User: The target is a HicA family toxin from a Planctomycetota bacterium: MSKGRGIPSLKLRSILKVLTAAGFIPLRTRGSHTFFHHPDCRRLTVSLHPSAEAGPPIVKKIIRDAGLTEAQFLELL
The starting binder is a nanobody: QVQLQESGGGLVQAGSSLRLACAATGSDYYILFSGWYRQAPGKQRGMVAIITRSGKALYADSVKGRFTISRDNAKNTVYLQMNSLKPEDTATYYCHALMLGISDESDDFEVYWGQGTQVTVSS

The two are predicted to dock like this:
Amino acid sequence: MSKGRGIPSLKLRSILKVLTAAGFIPLRTRGSHTFFHHPDCRRLTVSLHPSAEAGPPIVKKIIRDAGLTEAQFLELL
Amino acid sequence: QVQLQESGGGLVQAGSSLRLACAATGSDYYILFSGWYRQAPGKQRGMVAIITRSGKALYADSVKGRFTISRDNAKNTVYLQMNSLKPEDTATYYCHALMLGISDESDDFEVYWGQGTQVTVSS
Repeated sequence: MSKGRGIPSLKLRSILKVLTAAGFIPLRTRGSHTFFHHPDCRRLTVSLHPSAEAGPPIVKKIIRDAGLTEAQFLELL
Repeated sequence: QVQLQESGGGLVQAGSSLRLACAATGSDYYILFSGWYRQAPGKQRGMVAIITRSGKALYADSVKGRFTISRDNAKNTVYLQMNSLKPEDTATYYCHALMLGISDESDDFEVYWGQGTQVTVSS
């Protein structure tokens, strides 16, 4: 509800929506790992079970690894 | 249980067109993200075109201006219109999709690859 605050906890579903909107291609899964490629050659792995939530530290790492700012990430939510 | 059904491949002469279709079965999922990839003998699978749920598309340089990716969300189907086909377009074409459960509260998602459909372009 307080969306104007920092980075929230998120389920994988929301992270998938943002990453694909940012152009990351989810090529495969193995266990809890989802492997992404971007056409500009960036690569990213997200390690999260579908039923789990990533807390803010994990979400911030994903944002960093995706080469996004926190503002850019929040805009795509 | 959920499957991608590819269709539209075949043998055509250079300069011809083909339309590939990739339909996801099942009413409990939707395609969030999809694309077409191709693999020629002795080569690695490469991206041809990708499309987001909002309809944004990206193309490999080799197909820009000739191929168009599109989607029909009501039919859970993604299309690749291939115009001005060249012999170098000969490959097995694979549909790829990230499927999410329809409910916003769903934990379900899957990454799917189709079985492949052959496109052969003769000179």
Where do they meet?

Model: The site spans a target helix bearing Arg13, Leu16, Lys17 and Thr20, a strand including Ile25 to Arg28, and loop residues Lys11 and Pro39. Numbering is sequential along each chain. All structures and binding effects here are computed, not measured.

User: In the first round, is binding preserved, improved or reduced with proline in place of the binder's Gly101?

Model: Reduced, by prediction. This CDR3 position keeps its backbone hydrogen bond to target Arg13, but binder Asp107 and Trp113 lose their packing against target Ser51 and Leu27, respectively. Proline's rigid ring may constrain the loop.

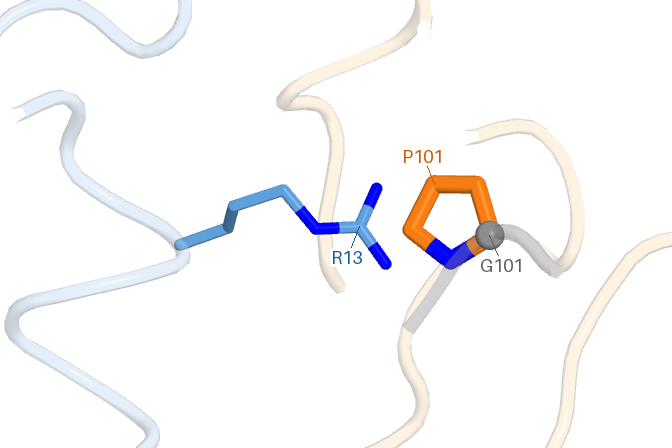
Proline (orange) in place of Gly101 (gray), with target Arg13 (blue). In every panel, a dashed line is a polar contact in that particular model; some don't hold up in repeat predictions, and the text doesn't count them.

User: Does asparagine in place of Ile102 improve binding?

Model: No, it is predicted to be roughly neutral. Either side chain only grazes target Arg13, so polarity seems to matter little here. The starting design stays.

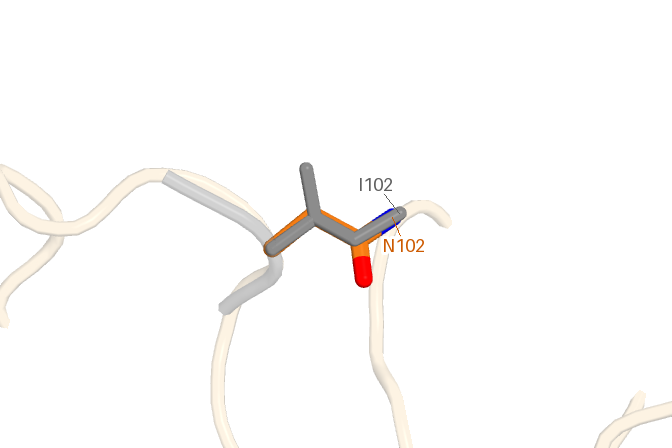
Asparagine in place of Ile102.

User: How would the binder fare with tyrosine in place of Leu98, serine of Gly101, valine of Ile102 and threonine of Ser103?

Model: Likely worse than the starting design. Leu98 rests against target Leu16 and Pro26, while the other three border target Arg13. Tyrosine might crowd that nonpolar patch, but the variant cannot be placed reliably, leaving the cause open.

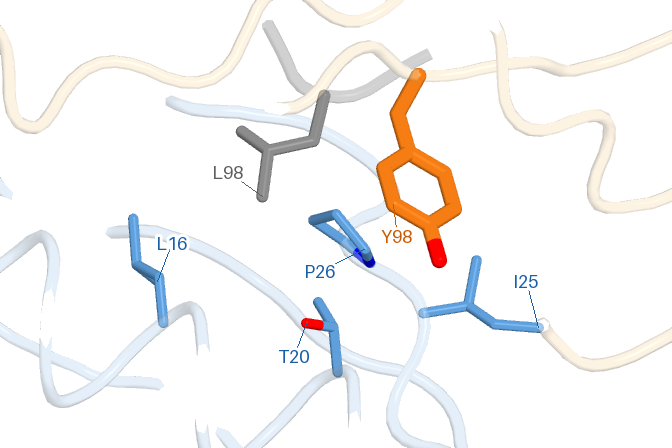
Tyrosine in place of Leu98, with target Leu16, Thr20, Ile25 and Pro26.

User: Is binding likely to be harmed by lysine in place of Tyr30, valine of Ile50, and glutamate of both Asp107 and Asp108?

Model: Yes, likely severely. Beforehand, Ile50 touches target Ile25 and Asp107 forms a salt bridge with target Lys11; the other two are peripheral. No dependable pose remains. Valine's shorter reach or glutamate's longer one could spoil the fit, and lysine adds positive charge beside a basic helix.

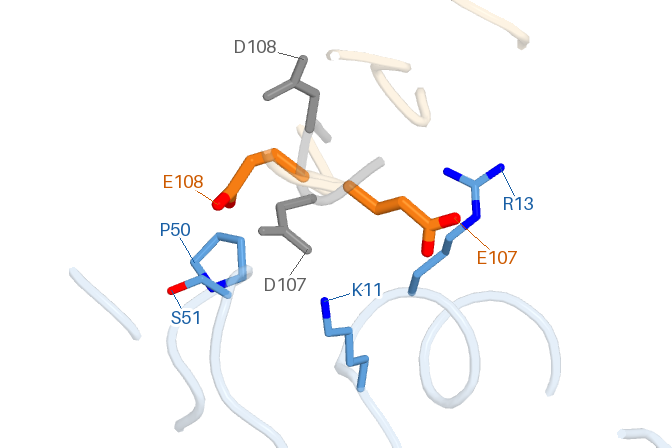
Glutamate in place of Asp107 and Asp108, overlaid on the earlier pose, with target Lys11, Arg13, Pro50 and Ser51.

User: Is a variant with isoleucine in place of Leu98, tryptophan of Asp104, isoleucine of Ser106 and glutamate of Asp108 a poorer binder?

Model: Yes, far poorer in the prediction, with an uncertain pose. It removes the acid that pairs Asp104 with target Arg13 and reshapes the side chain facing target Leu16 and Pro26. Either could contribute.

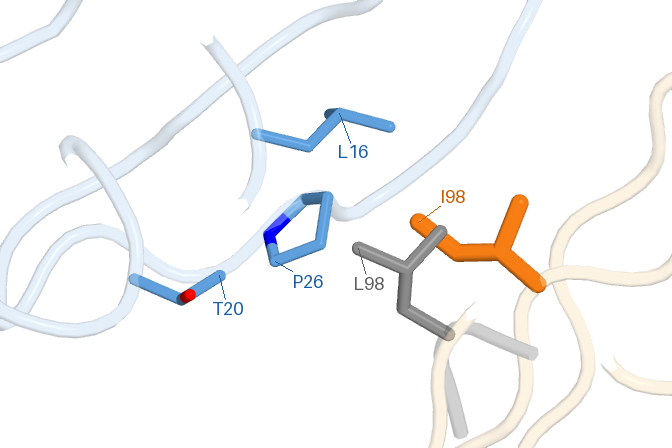
Isoleucine in place of Leu98, with target Leu16, Thr20 and Pro26.

User: Does binding strengthen with leucine in place of Phe33, serine of Arg53, valine of Ser54 and aspartate of Ser103?

Model: Yes, predicted binding strengthens, making this the best design so far. In CDR1, Leu33 keeps target Thr20 and Ile25 but loses Pro26. CDR2 positions 53 and 54 have no stable contact before or after, and position 103 gives up its backbone hydrogen bond to target Arg13. These contacts don't explain the gain, though a more negative binder may suit this basic site.

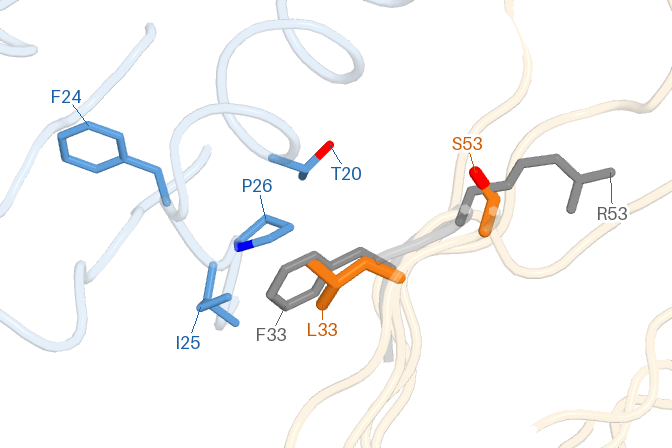
Leucine in place of Phe33 and serine of Arg53, with target Thr20, Phe24, Ile25 and Pro26.

User: Is binding preserved, improved or reduced with tryptophan in place of both Ile102 and Asp103, glutamine of Asp104 and asparagine of Asp107?

Model: Greatly reduced, by prediction, with no trustworthy pose. Neutral amides cannot replace the salt bridges from Asp104 to target Arg13 and Asp107 to target Lys11. Bulky rings at the interface's edge may also disturb CDR3.

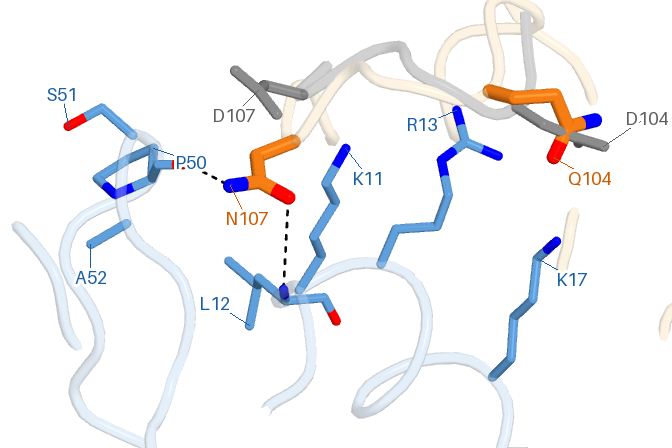
Asparagine in place of Asp107 and glutamine of Asp104, with target residues including Lys11 and Arg13.

User: Does binding improve with phenylalanine in place of Tyr29, isoleucine of Leu58, proline of Gly101 and asparagine of Ile102?

Model: Yes, modelled binding improves, and all four substitutions carry forward. Their own contacts are unchanged: Phe29 has no stable partner, Ile58 meets target Pro39, and the others stay by target Arg13. The binder shifts, however, bringing Tyr30 onto target Lys17 and Met47 onto target Pro39, while Thr52 hydrogen-bonds to target Ala21's backbone. Binder Leu33 loses its packing, and His96 its hydrogen bond. The new seating may explain the gain, but no substitution can be singled out.

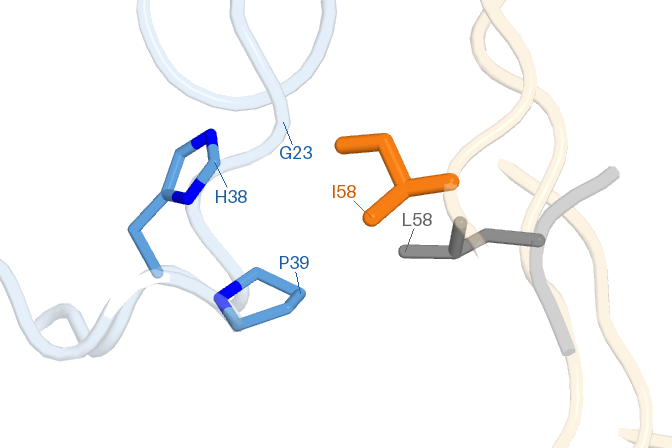
Isoleucine in place of Leu58, with target Gly23, His38 and Pro39.

User: How would the binder fare with proline in place of Tyr30, glycine of Ser53, asparagine of Leu100 and tryptophan of Asp103?

Model: Likely far worse than the best design so far. Tyr30 lies against target Lys17, and Leu100 against target Arg13 and Lys17; the other two hardly touch. Losing that cover over the helix could matter, although the variant's placement is unresolved.

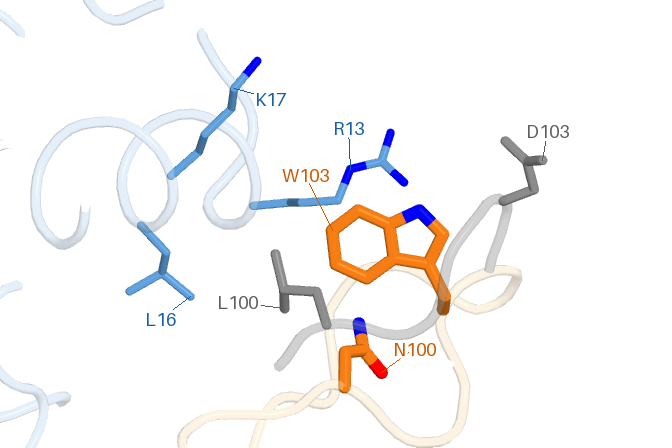
Asparagine in place of Leu100 and tryptophan of Asp103, with target Arg13, Leu16 and Lys17.

User: Is serine in place of Val111 likely to be harmful?

Model: No, likely beneficial, and it is kept. Neither residue holds a steady target contact at this stage, suggesting an indirect effect through CDR3. Binder Asp107 takes over from Phe109 in making a backbone hydrogen bond to target Arg28. Phe109 reaches target Thr34 and Leu33 regains target Thr20, while Leu100 leaves target Lys17.

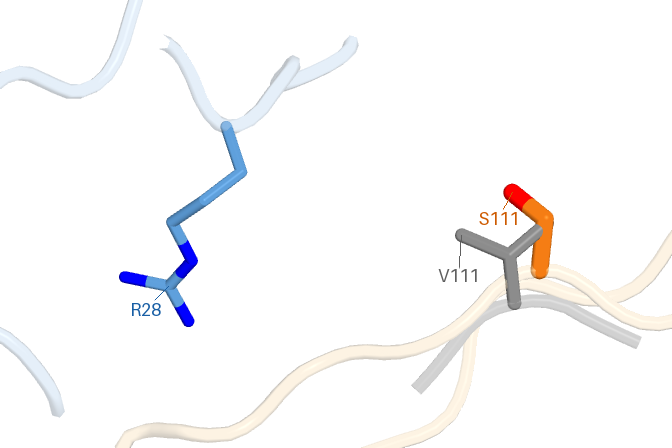
Serine in place of Val111, with target Arg28.

User: Does aspartate in place of Asn102 make a poorer binder?

Model: No, an equivalent one by prediction, so asparagine stays. Both merely brush target Arg13, and the added charge forms no salt bridge.

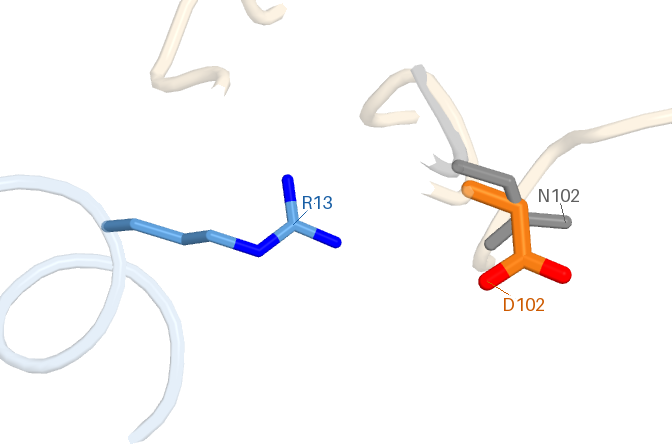
Aspartate in place of Asn102, with target Arg13.

User: Does serine in place of Phe109 strengthen binding?

Model: No, predicted binding gets far weaker. The CDR3 ring nestles among target Leu16, Pro26, Leu27, Arg28 and Thr34, spanning helix and strands. Small, polar serine presumably leaves that space unfilled, and no convincing pose emerges.

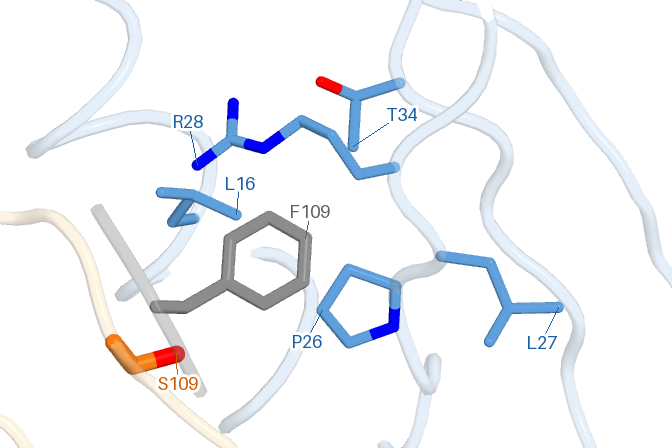
Serine in place of Phe109, overlaid on the earlier pose, with target Leu16, Pro26, Leu27, Arg28 and Thr34.

User: Is binding preserved, improved or reduced with histidine in place of Asp103?

Model: Preserved, as modelled. Aspartate has no lasting contact by now and histidine only skims target Arg13, so this acid appears dispensable. The design is unchanged.

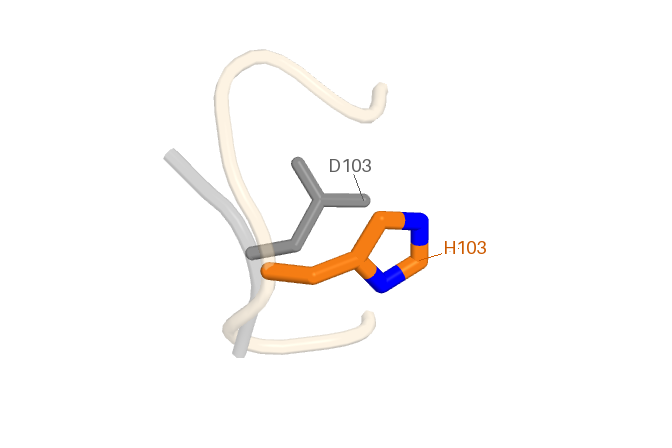
Histidine in place of Asp103.

User: Does glycine in place of Pro101 improve binding?

Model: No, it is expected to be roughly neutral, and proline stays. The backbone hydrogen bond to target Arg13 persists, and binder Leu100 regains target Lys17. Proline hurt in the first round, so its effect apparently depends on the surrounding design.

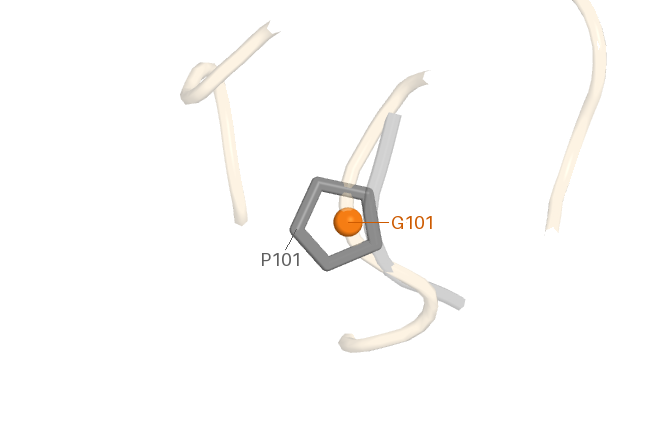
Glycine in place of Pro101.

User: How would the binder fare with aspartate in place of Ile50, arginine of Leu100, tyrosine of Pro101 and histidine of Phe109?

Model: Likely far worse, with no reliable pose. On the earlier geometry, an acid would face nonpolar target Ile25, arginine would face like-charged target Arg13, and a more polar ring would inherit Phe109's broad contact. Each is a plausible liability, but this round cannot separate them from the tyrosine or one another.

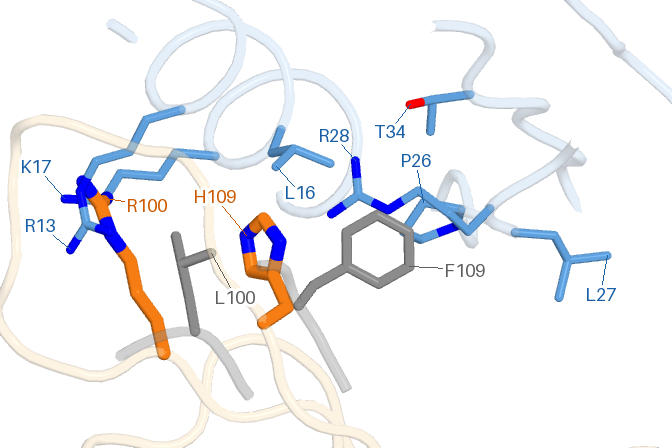
Histidine in place of Phe109 and arginine of Leu100, overlaid on the earlier pose, with target residues including Arg13, Leu16 and Pro26.

User: Is glutamine in place of Ile58 likely to be harmful?

Model: Yes, likely harmful. This CDR2 position still touches target Pro39, but the binder's framework Met47 no longer does. Binder Leu32 and Leu33 gain target Leu16 and Ile25, respectively, without making up the difference. A nonpolar neighbour probably suits the target's proline better.

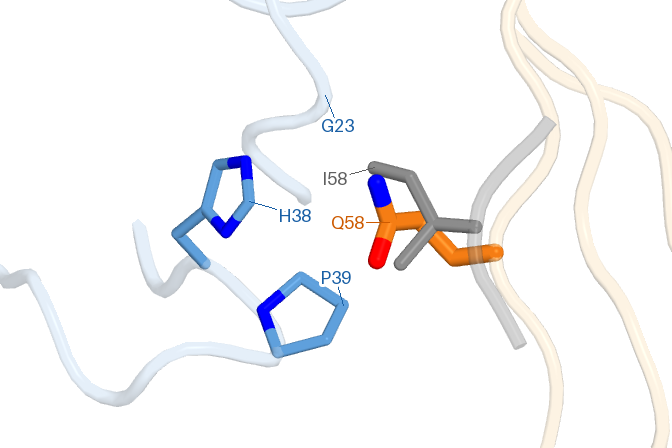
Glutamine in place of Ile58, with target Gly23, His38 and Pro39.

User: Which design is best overall?

Model: The one carrying Phe29, Leu33, Ser53, Val54, Ile58, Pro101, Asn102, Asp103 and Ser111, predicted to bind far better than the start: QVQLQESGGGLVQAGSSLRLACAATGSDFYILLSGWYRQAPGKQRGMVAIITSVGKAIYADSVKGRFTISRDNAKNTVYLQMNSLKPEDTATYYCHALMLPNDDESDDFESYWGQGTQVTVSS

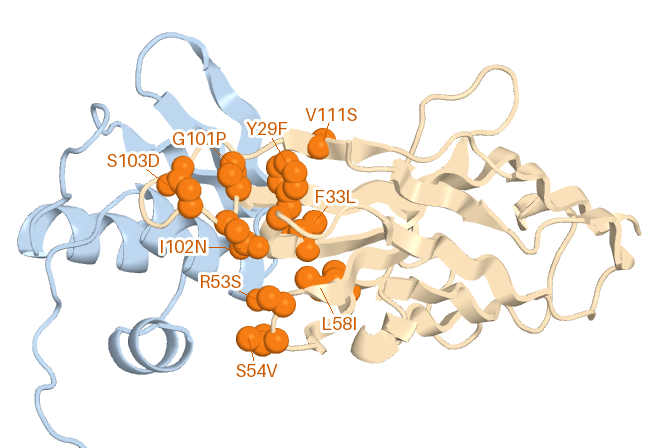
The final complex, target pale blue and binder pale orange, with substituted side chains as orange spheres.

User: What does this target want from a binder?

Model: The predictions favor a large nonpolar side chain at binder position 109, where phenylalanine links the target's helix and strands, and an aliphatic one at 58 against target Pro39. They also prefer serine to valine at 111. Single substitutions support each of these.

Less certainly, combined substitutions favor keeping binder Tyr30, Ile50, Leu98 and Leu100 for packing, plus an acidic CDR3 near target Lys11 and Arg13. In the final model, binder Glu105 supplies the salt bridge to Lys11, and Thr52 and Val54 sit against target Ala21. Binder positions 102 and 103 tolerate the single changes tried. The predictions discourage making the nonpolar contacts polar, or trading several CDR3 acids for neutral and bulky residues.